Mutations in a nanobody modelled against a bacterial YCII-related domain-containing protein

Target, a bacterial YCII-related domain-containing protein: MSQRIAYVYFMDDKPQQIAEQIAAHIDYWKTAELSNYEGGPFSDHSGGLILFDAEDLENAQQIVEQDPFQKYQLLHCHRLKVWLPE

Starting nanobody, with residues numbered sequentially along the chain: QVKLEESGGGSVQAGGSLRLSCAASGHIRIAVDWGWFRQVPGKEREGVARIYIFGGGTWYADSVRDRFTISQDNAKNTVYLQMNSLKLEDTAIYYCTLGIVVFGERPTTETVWGQGTQVTVSS

All structures and binding outcomes below are computed predictions, with no experimental measurement behind them.

1. Applied to the starting design, G55V/T109L was predicted to disfavor binding. In CDR2, G55 had grazed target M11, D12, I18 and H45, whereas valine packed against M11 and I18. In CDR3, leucine turned a marginal contact with target A23 into packing against E20 and A23, and binder V101 also reached A23. The added packing did not explain the loss, and the starting design remained the running best.

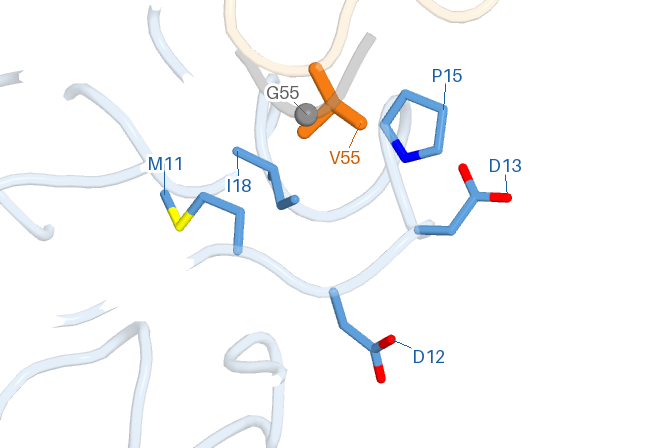
G55V near target M11, D12, P15 and I18, with the old side chain in gray, the new one in orange and target residues in blue. In every panel, a dashed line is a polar contact in that particular model; the description keeps to bonds found in a majority of the models.

2. The predicted binding verdict for G55S/G56L was that it worsened. S55 packed against target P15, but L56 made no stable contact where glycine had brushed that proline. Glycine permits backbone angles that other residues resist, so replacing two in a row may have strained CDR2.

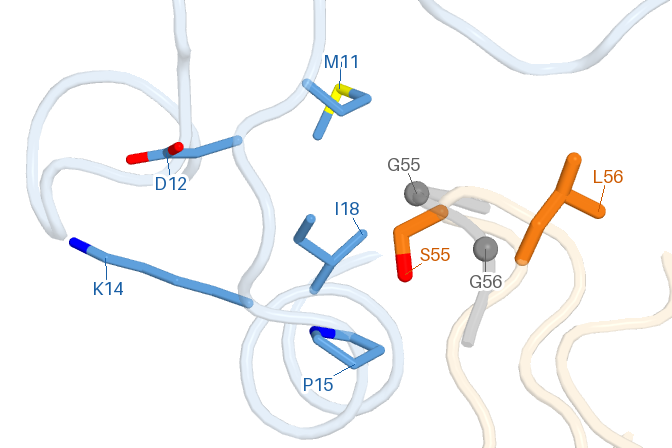
G55S/G56L near target M11, D12, P15 and I18.

3. The modelled affinity conferred by F54E/G55A trailed far behind that of the running best, and no reliable complex emerged. Binder F54 had packed against target I22, P41 and H45, with G55 at the edge of the contact. A carboxylate is costly to bury on such a largely nonpolar surface, which made F54E the likelier cause.

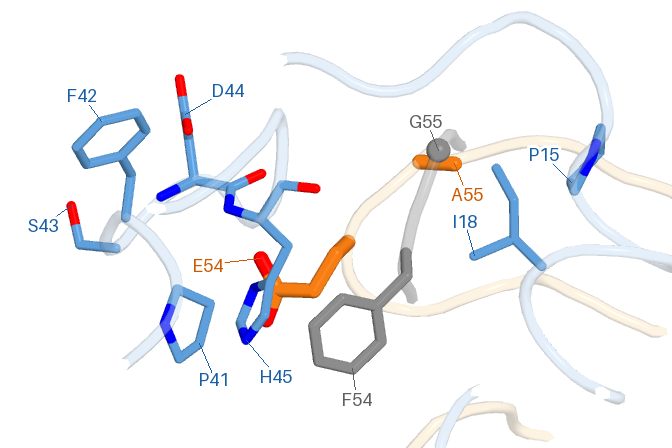
F54E/G55A laid onto the earlier design's pose, near target I18, P41, D44 and H45.

4. Applied to the running best, A31P/V32I in CDR1 was predicted to weaken binding. Binder position 31 had no stable target contact as either residue. I32 met the same target A19 and I22 as valine, and binder F54 gained I18. The contacts left the decline unexplained, though proline may have constrained the loop unfavorably.

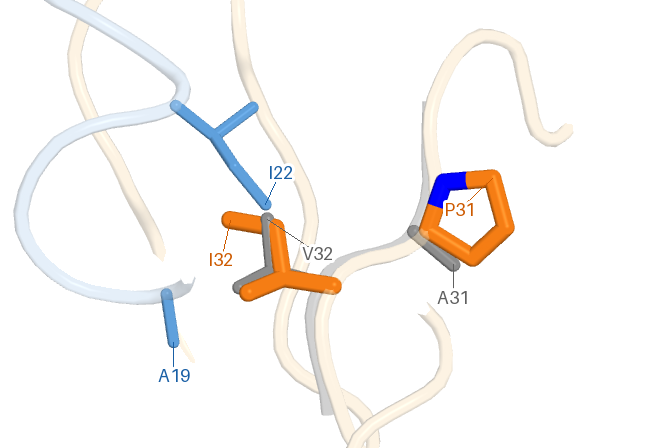
A31P/V32I near target A19 and I22.

5. For I30D/Y52G, the computed binding verdict was much worse, with no dependable placement of the nanobody. Binder I30 had rested on target I26, and Y52 in CDR2 had covered the helical residues P15, Q16 and A19. One mutation put a charge beside a nonpolar side chain and the other removed a broad aromatic surface, so either could have been responsible.

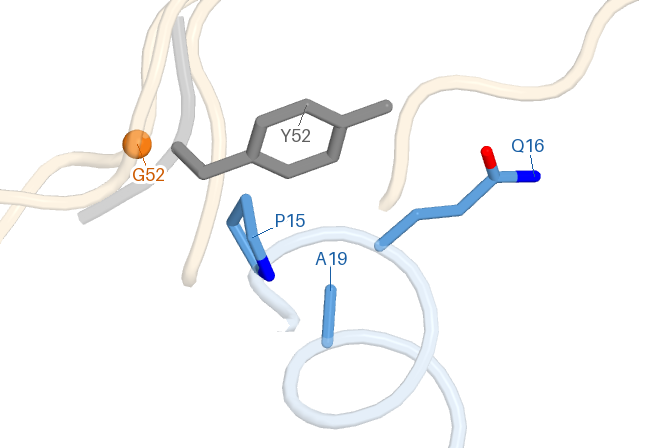
Y52G laid onto the earlier design's pose, near target P15, Q16 and A19.

6. The affinity predicted for Y52E/F54L fell far below that of the running best, and the binding mode became uncertain. Both CDR2 rings were removed, Y52 from target P15, Q16 and A19, and F54 from I22, P41 and H45. Glutamate was probably a poor cover for proline and alanine, while leucine kept the hydrophobicity of phenylalanine without its reach or flat face.

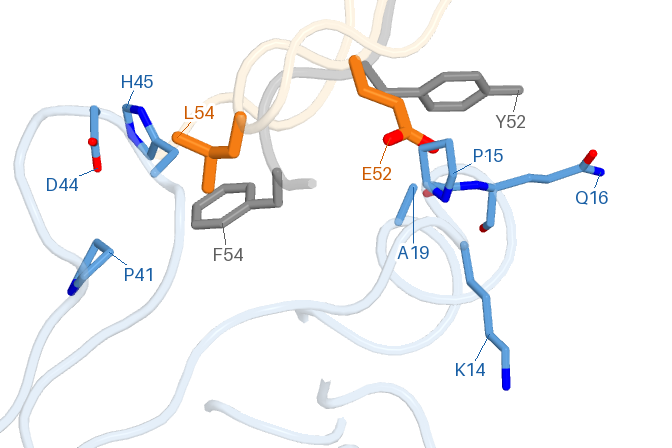
Y52E/F54L laid onto the earlier design's pose, near target P15, Q16, A19, P41 and H45.

7. Introduced into the running best, G56A/T109S strongly disfavored predicted binding and left no well-defined complex. Binder G56 had only skimmed target P15, and T109 had only skimmed A23. These marginal contacts could not account for so large an effect, especially as variants with leucine at either position had fared less badly.

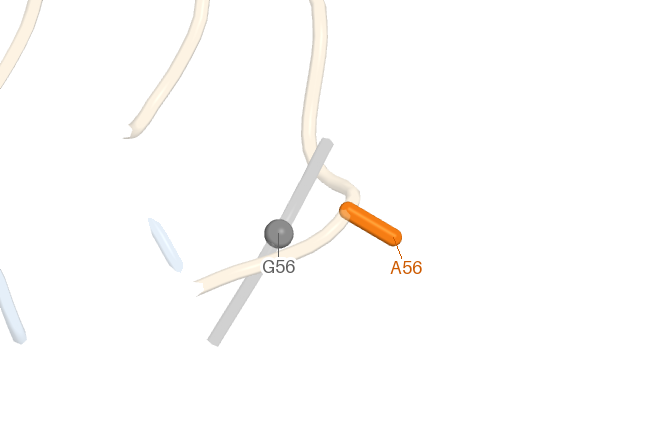
G56A laid onto the earlier design's pose, with no target residue close enough to be drawn.

8. With I30Y/P107S, modelled binding worsened. Y30 kept the isoleucine's contact with target I26. In CDR3, P107 had packed against target I26 and D27, whereas serine hydrogen-bonded to D27, including through the backbone. Binder F54 also gained target M11 and I18, and G104 formed a backbone hydrogen bond to target K30. These gains may not have repaid the lost nonpolar cover on I26.

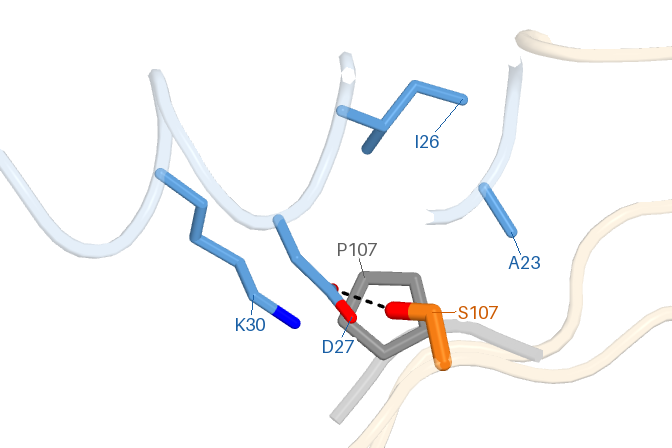
P107S near target A23, I26, D27 and K30.

9. The predicted affinity conferred by I53L/F54I roughly equaled that of the running best. L53 only grazed target H45, against which isoleucine had packed. I54 kept target I22 and gained I18, but gave up P41 and H45. New aliphatic packing may have offset those losses, showing that a ring at binder position 54 was dispensable in this setting. The starting design was retained.

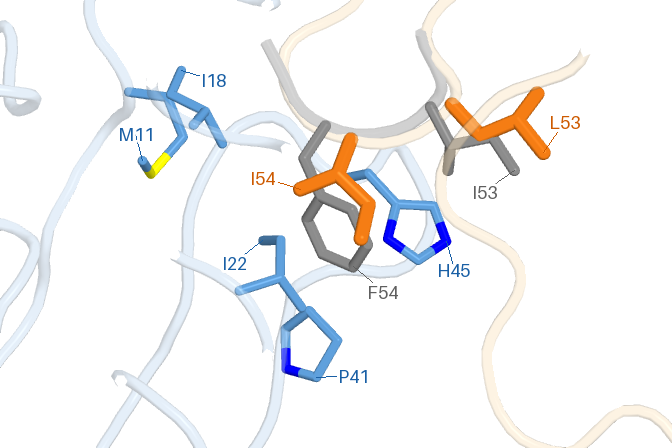
I53L/F54I near target I18, I22, P41 and H45.

10. Applied to the running best, Y52H/F103L was predicted to disfavor binding heavily, and the complex could not be modelled with confidence. Histidine offered a smaller, more polar ring to target P15, Q16 and A19, and leucine replaced the CDR3 ring that had lain against target I26. Both mutations plausibly reduced nonpolar coverage, but their effects could not be separated.

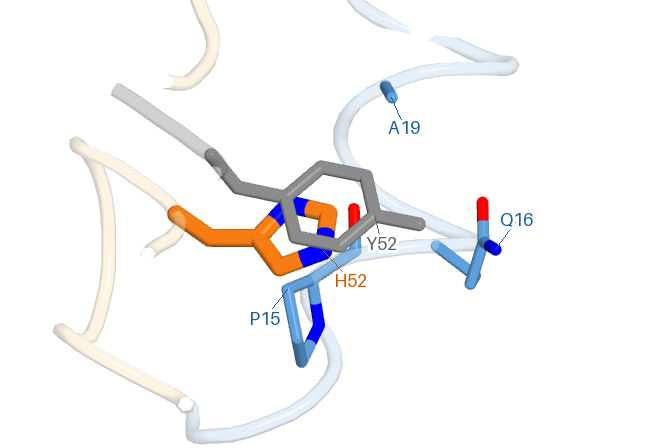
Y52H near target P15, Q16 and A19.

11. The computed verdict on I30L/F54L was far weaker binding, without a trustworthy docking arrangement. Binder I30 had contacted target I26, and F54 had contacted I22, P41 and H45. Both replacements were hydrophobic, so shape probably mattered as well as polarity. F54L had also appeared in variant 6, although again with a second mutation.

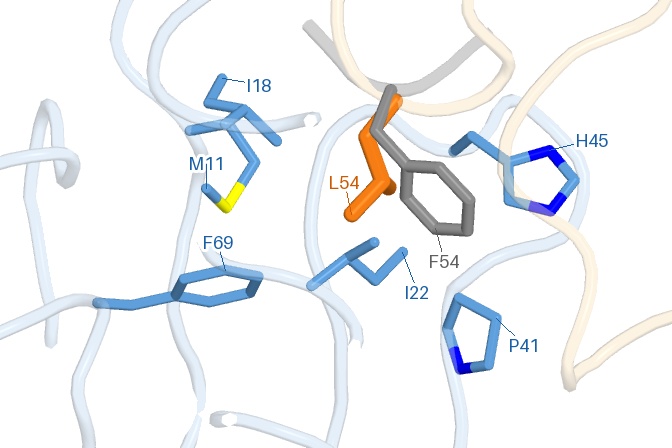
F54L near target M11, I18, I22, P41 and H45.

12. The affinity predicted for G55P/G99A exceeded that of the running best. The glancing contacts of G55 gave way to proline packing against target M11 and P15, while position 99 in CDR3 had no stable target contact before or after. Valine and serine at 55 had also added packing, yet in poorer variants, so proline's restraint of the backbone may have mattered, as may an indirect effect of A99. Both mutations were carried forward.

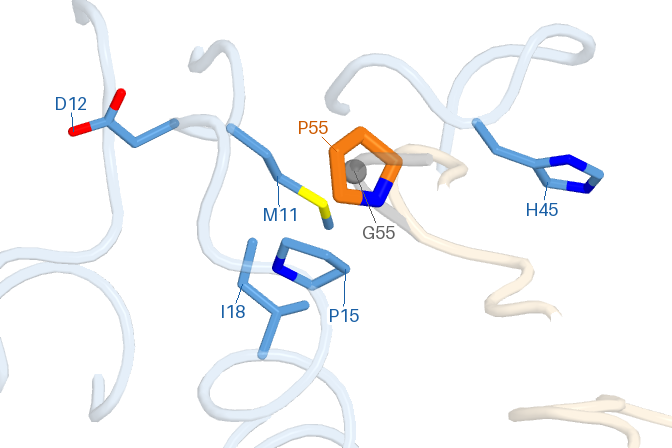
G55P near target M11, P15, I18 and H45.

13. Applied to this new running best, Y52L/F54W sharply disfavored predicted binding and yielded no credible complex. Binder F54 had by now added target M11 to its contacts with I22, P41 and H45, and tryptophan may have been too bulky for that space. Leucine at 52 also removed the flat surface laid over target P15, Q16 and A19.

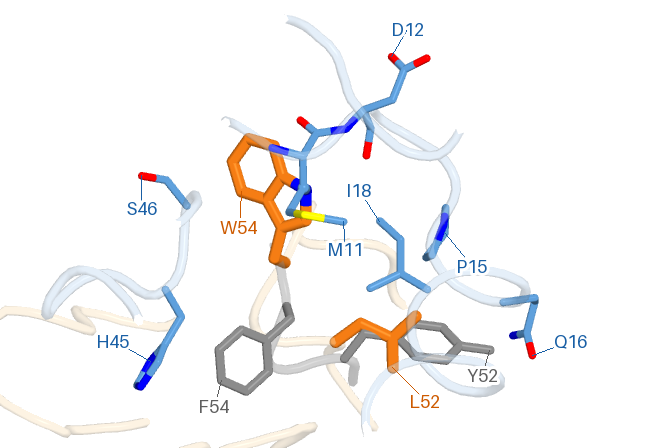
Y52L/F54W near target M11, P15, Q16, I18 and H45.

14. For Y52Q/R106K, modelled binding worsened greatly, and the nanobody's position was unresolved. In the running best, Y52 still covered target P15, Q16 and A19, and R106 in CDR3 formed a salt bridge with target D27. Lysine kept the charge but had less reach and hydrogen-bonding capacity. Every variant lacking Y52 had fared similarly, which pointed to the tyrosine without clearing R106K.

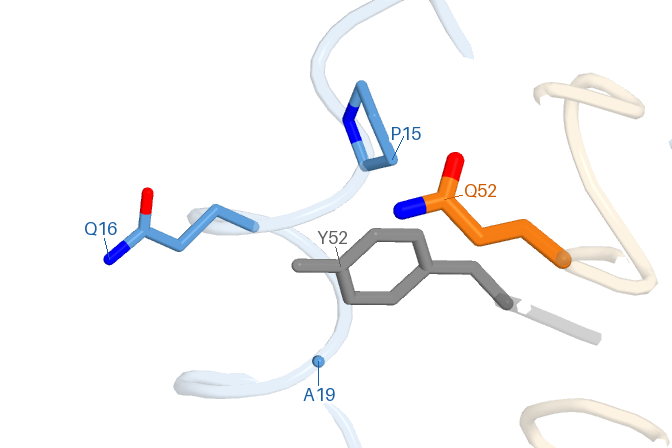
Y52Q near target P15, Q16 and A19.

15. The computed affinity conferred by I30K/F54I lay far below that of the running best, with no reliable binding mode. Binder I30 had by this stage only brushed target I26, whereas F54 had packed against M11, I22, P41 and H45. Since F54I had been tolerated in variant 9, the difference could have come from the lysine, the absence of I53L, or the P55/A99 background.

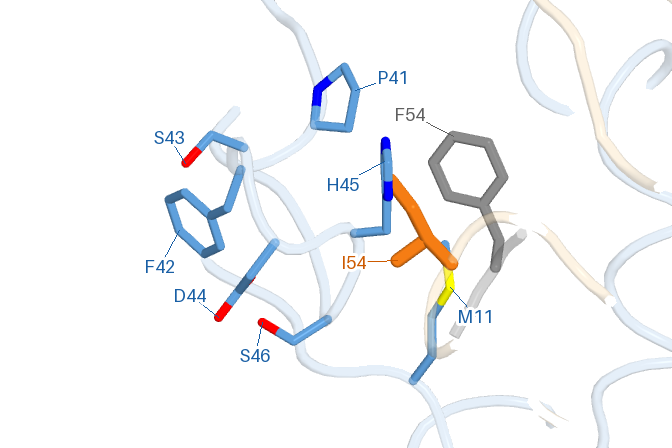
F54I laid onto the earlier design's pose, near target M11, P41, D44 and H45.

16. Applied to the running best, P55G/T109R was predicted to disfavor binding. The restored glycine made a backbone-to-backbone hydrogen bond with target H45 but lost the packing on M11 and P15. R109 merely grazed target A19 and A23, much as threonine had grazed A23. Binder V101 gained target A23, and P107 gained K30. A decline with A99 still present supported a role for P55, although T109R may have contributed.

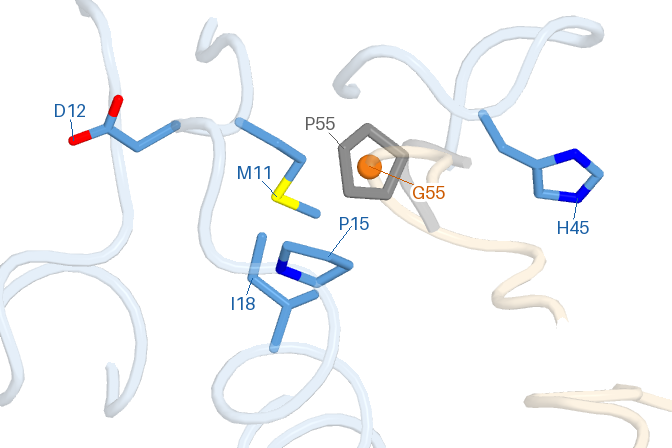
P55G near target M11, P15, I18 and H45.

17. The predicted verdict on D33E/F54Y was much poorer binding, and no convincing complex formed. Binder D33 in CDR1 had lightly touched target A19, and glutamate lengthened that acidic side chain. Tyrosine added a hydroxyl to the ring that had packed against target M11, I22, P41 and H45, where it may have lacked room or a hydrogen-bond partner.

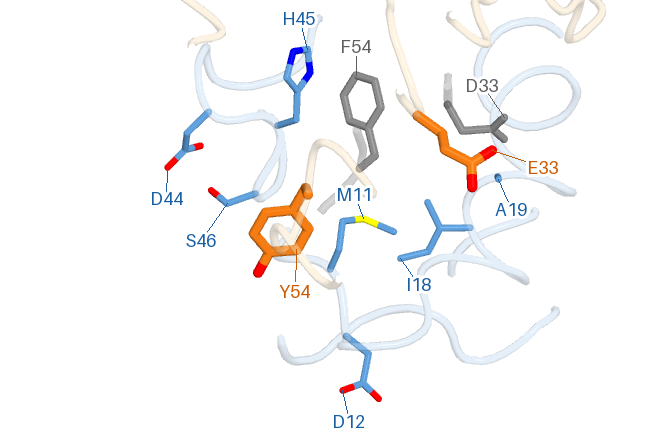
D33E/F54Y near target M11, I18, A19 and H45.

18. The modelled affinity conferred by A31K/P107V surpassed that of the running best. K31, like alanine, made no stable target contact. V107 kept the proline's packing against target I26 and D27, extended it to A23, and added a backbone hydrogen bond to D27. Valine thus combined a bond like that of serine in variant 8 with nonpolar coverage, making it the likelier source of the gain. Both mutations were carried forward.

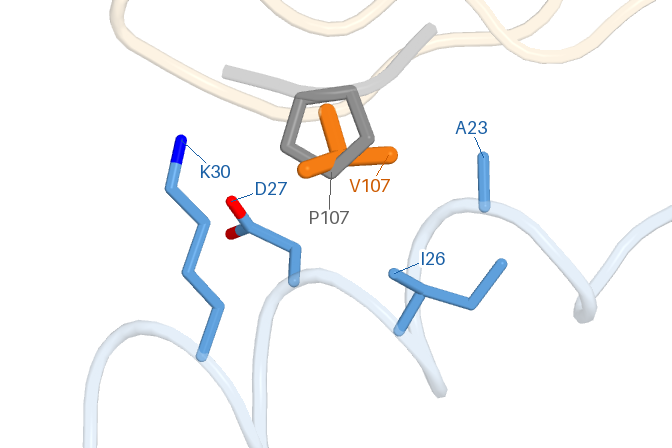
P107V near target A23, I26, D27 and K30.

19. Applied to the running best, I30R/D33G was predicted to favor binding. R30 lightly touched target I22, I26 and P41, where isoleucine had only brushed I26, and G33 lost the slight contact with A19. The clearest change was at binder F54, which gained target I18, G47 and F69. Removing the aspartate or reshaping CDR1 may have let that ring settle deeper, although neither mutation was tested alone. Both were kept.

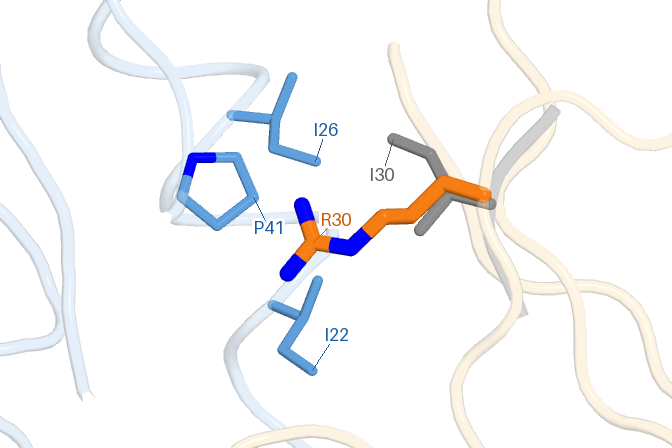
I30R near target I22, I26 and P41.

Variant 19 was the best design overall. It carried I30R/A31K/D33G/G55P/G99A/P107V, had a confidently modelled interface, and was predicted to bind far better than the starting nanobody.

Final nanobody: QVKLEESGGGSVQAGGSLRLSCAASGHIRRKVGWGWFRQVPGKEREGVARIYIFPGGTWYADSVRDRFTISQDNAKNTVYLQMNSLKLEDTAIYYCTLAIVVFGERVTTETVWGQGTQVTVSS

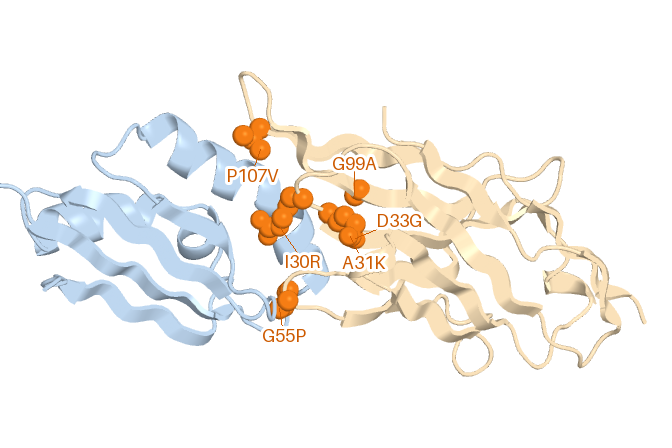
The whole final complex, with the target in pale blue, the binder in pale orange and side chains that differ from the start as orange spheres.

For this target, the predictions favored an interface anchored by CDR2. Phenylalanine at binder position 54 filled a largely nonpolar site lined by target M11, I18, I22, P41, H45, G47 and F69. Tyrosine at 52 covered target P15, Q16 and A19, with binder V32 also on A19. Isoleucine at 53 packed against target H45 and made a backbone hydrogen bond to it, and a rigid, nonpolar proline at 55 met target M11, P15 and I18.

On the helical surface facing CDR3, the predictions favored hydrophobic side chains at binder positions 101, 103 and 107 around target I26, with valine at 107 also reaching A23. Polar anchors bordered this patch: a salt bridge from R106 and a backbone hydrogen bond from V107 to target D27, and a backbone hydrogen bond from G104 to target K30. In CDR1, R30 and G33 were favored as a pair, while binder K31 and A99 were carried along without stable contacts of their own.

The predictions argued against replacing Y52 and against charged, hydroxylated or larger residues at 54. Aliphatic residues at 54 were also risky, with isoleucine tolerated only alongside I53L. No variant that altered G56 or T109 was favored, and extra contacts alone did not ensure better predicted binding. Because every variant combined two mutations, these preferences for individual positions remained inferences.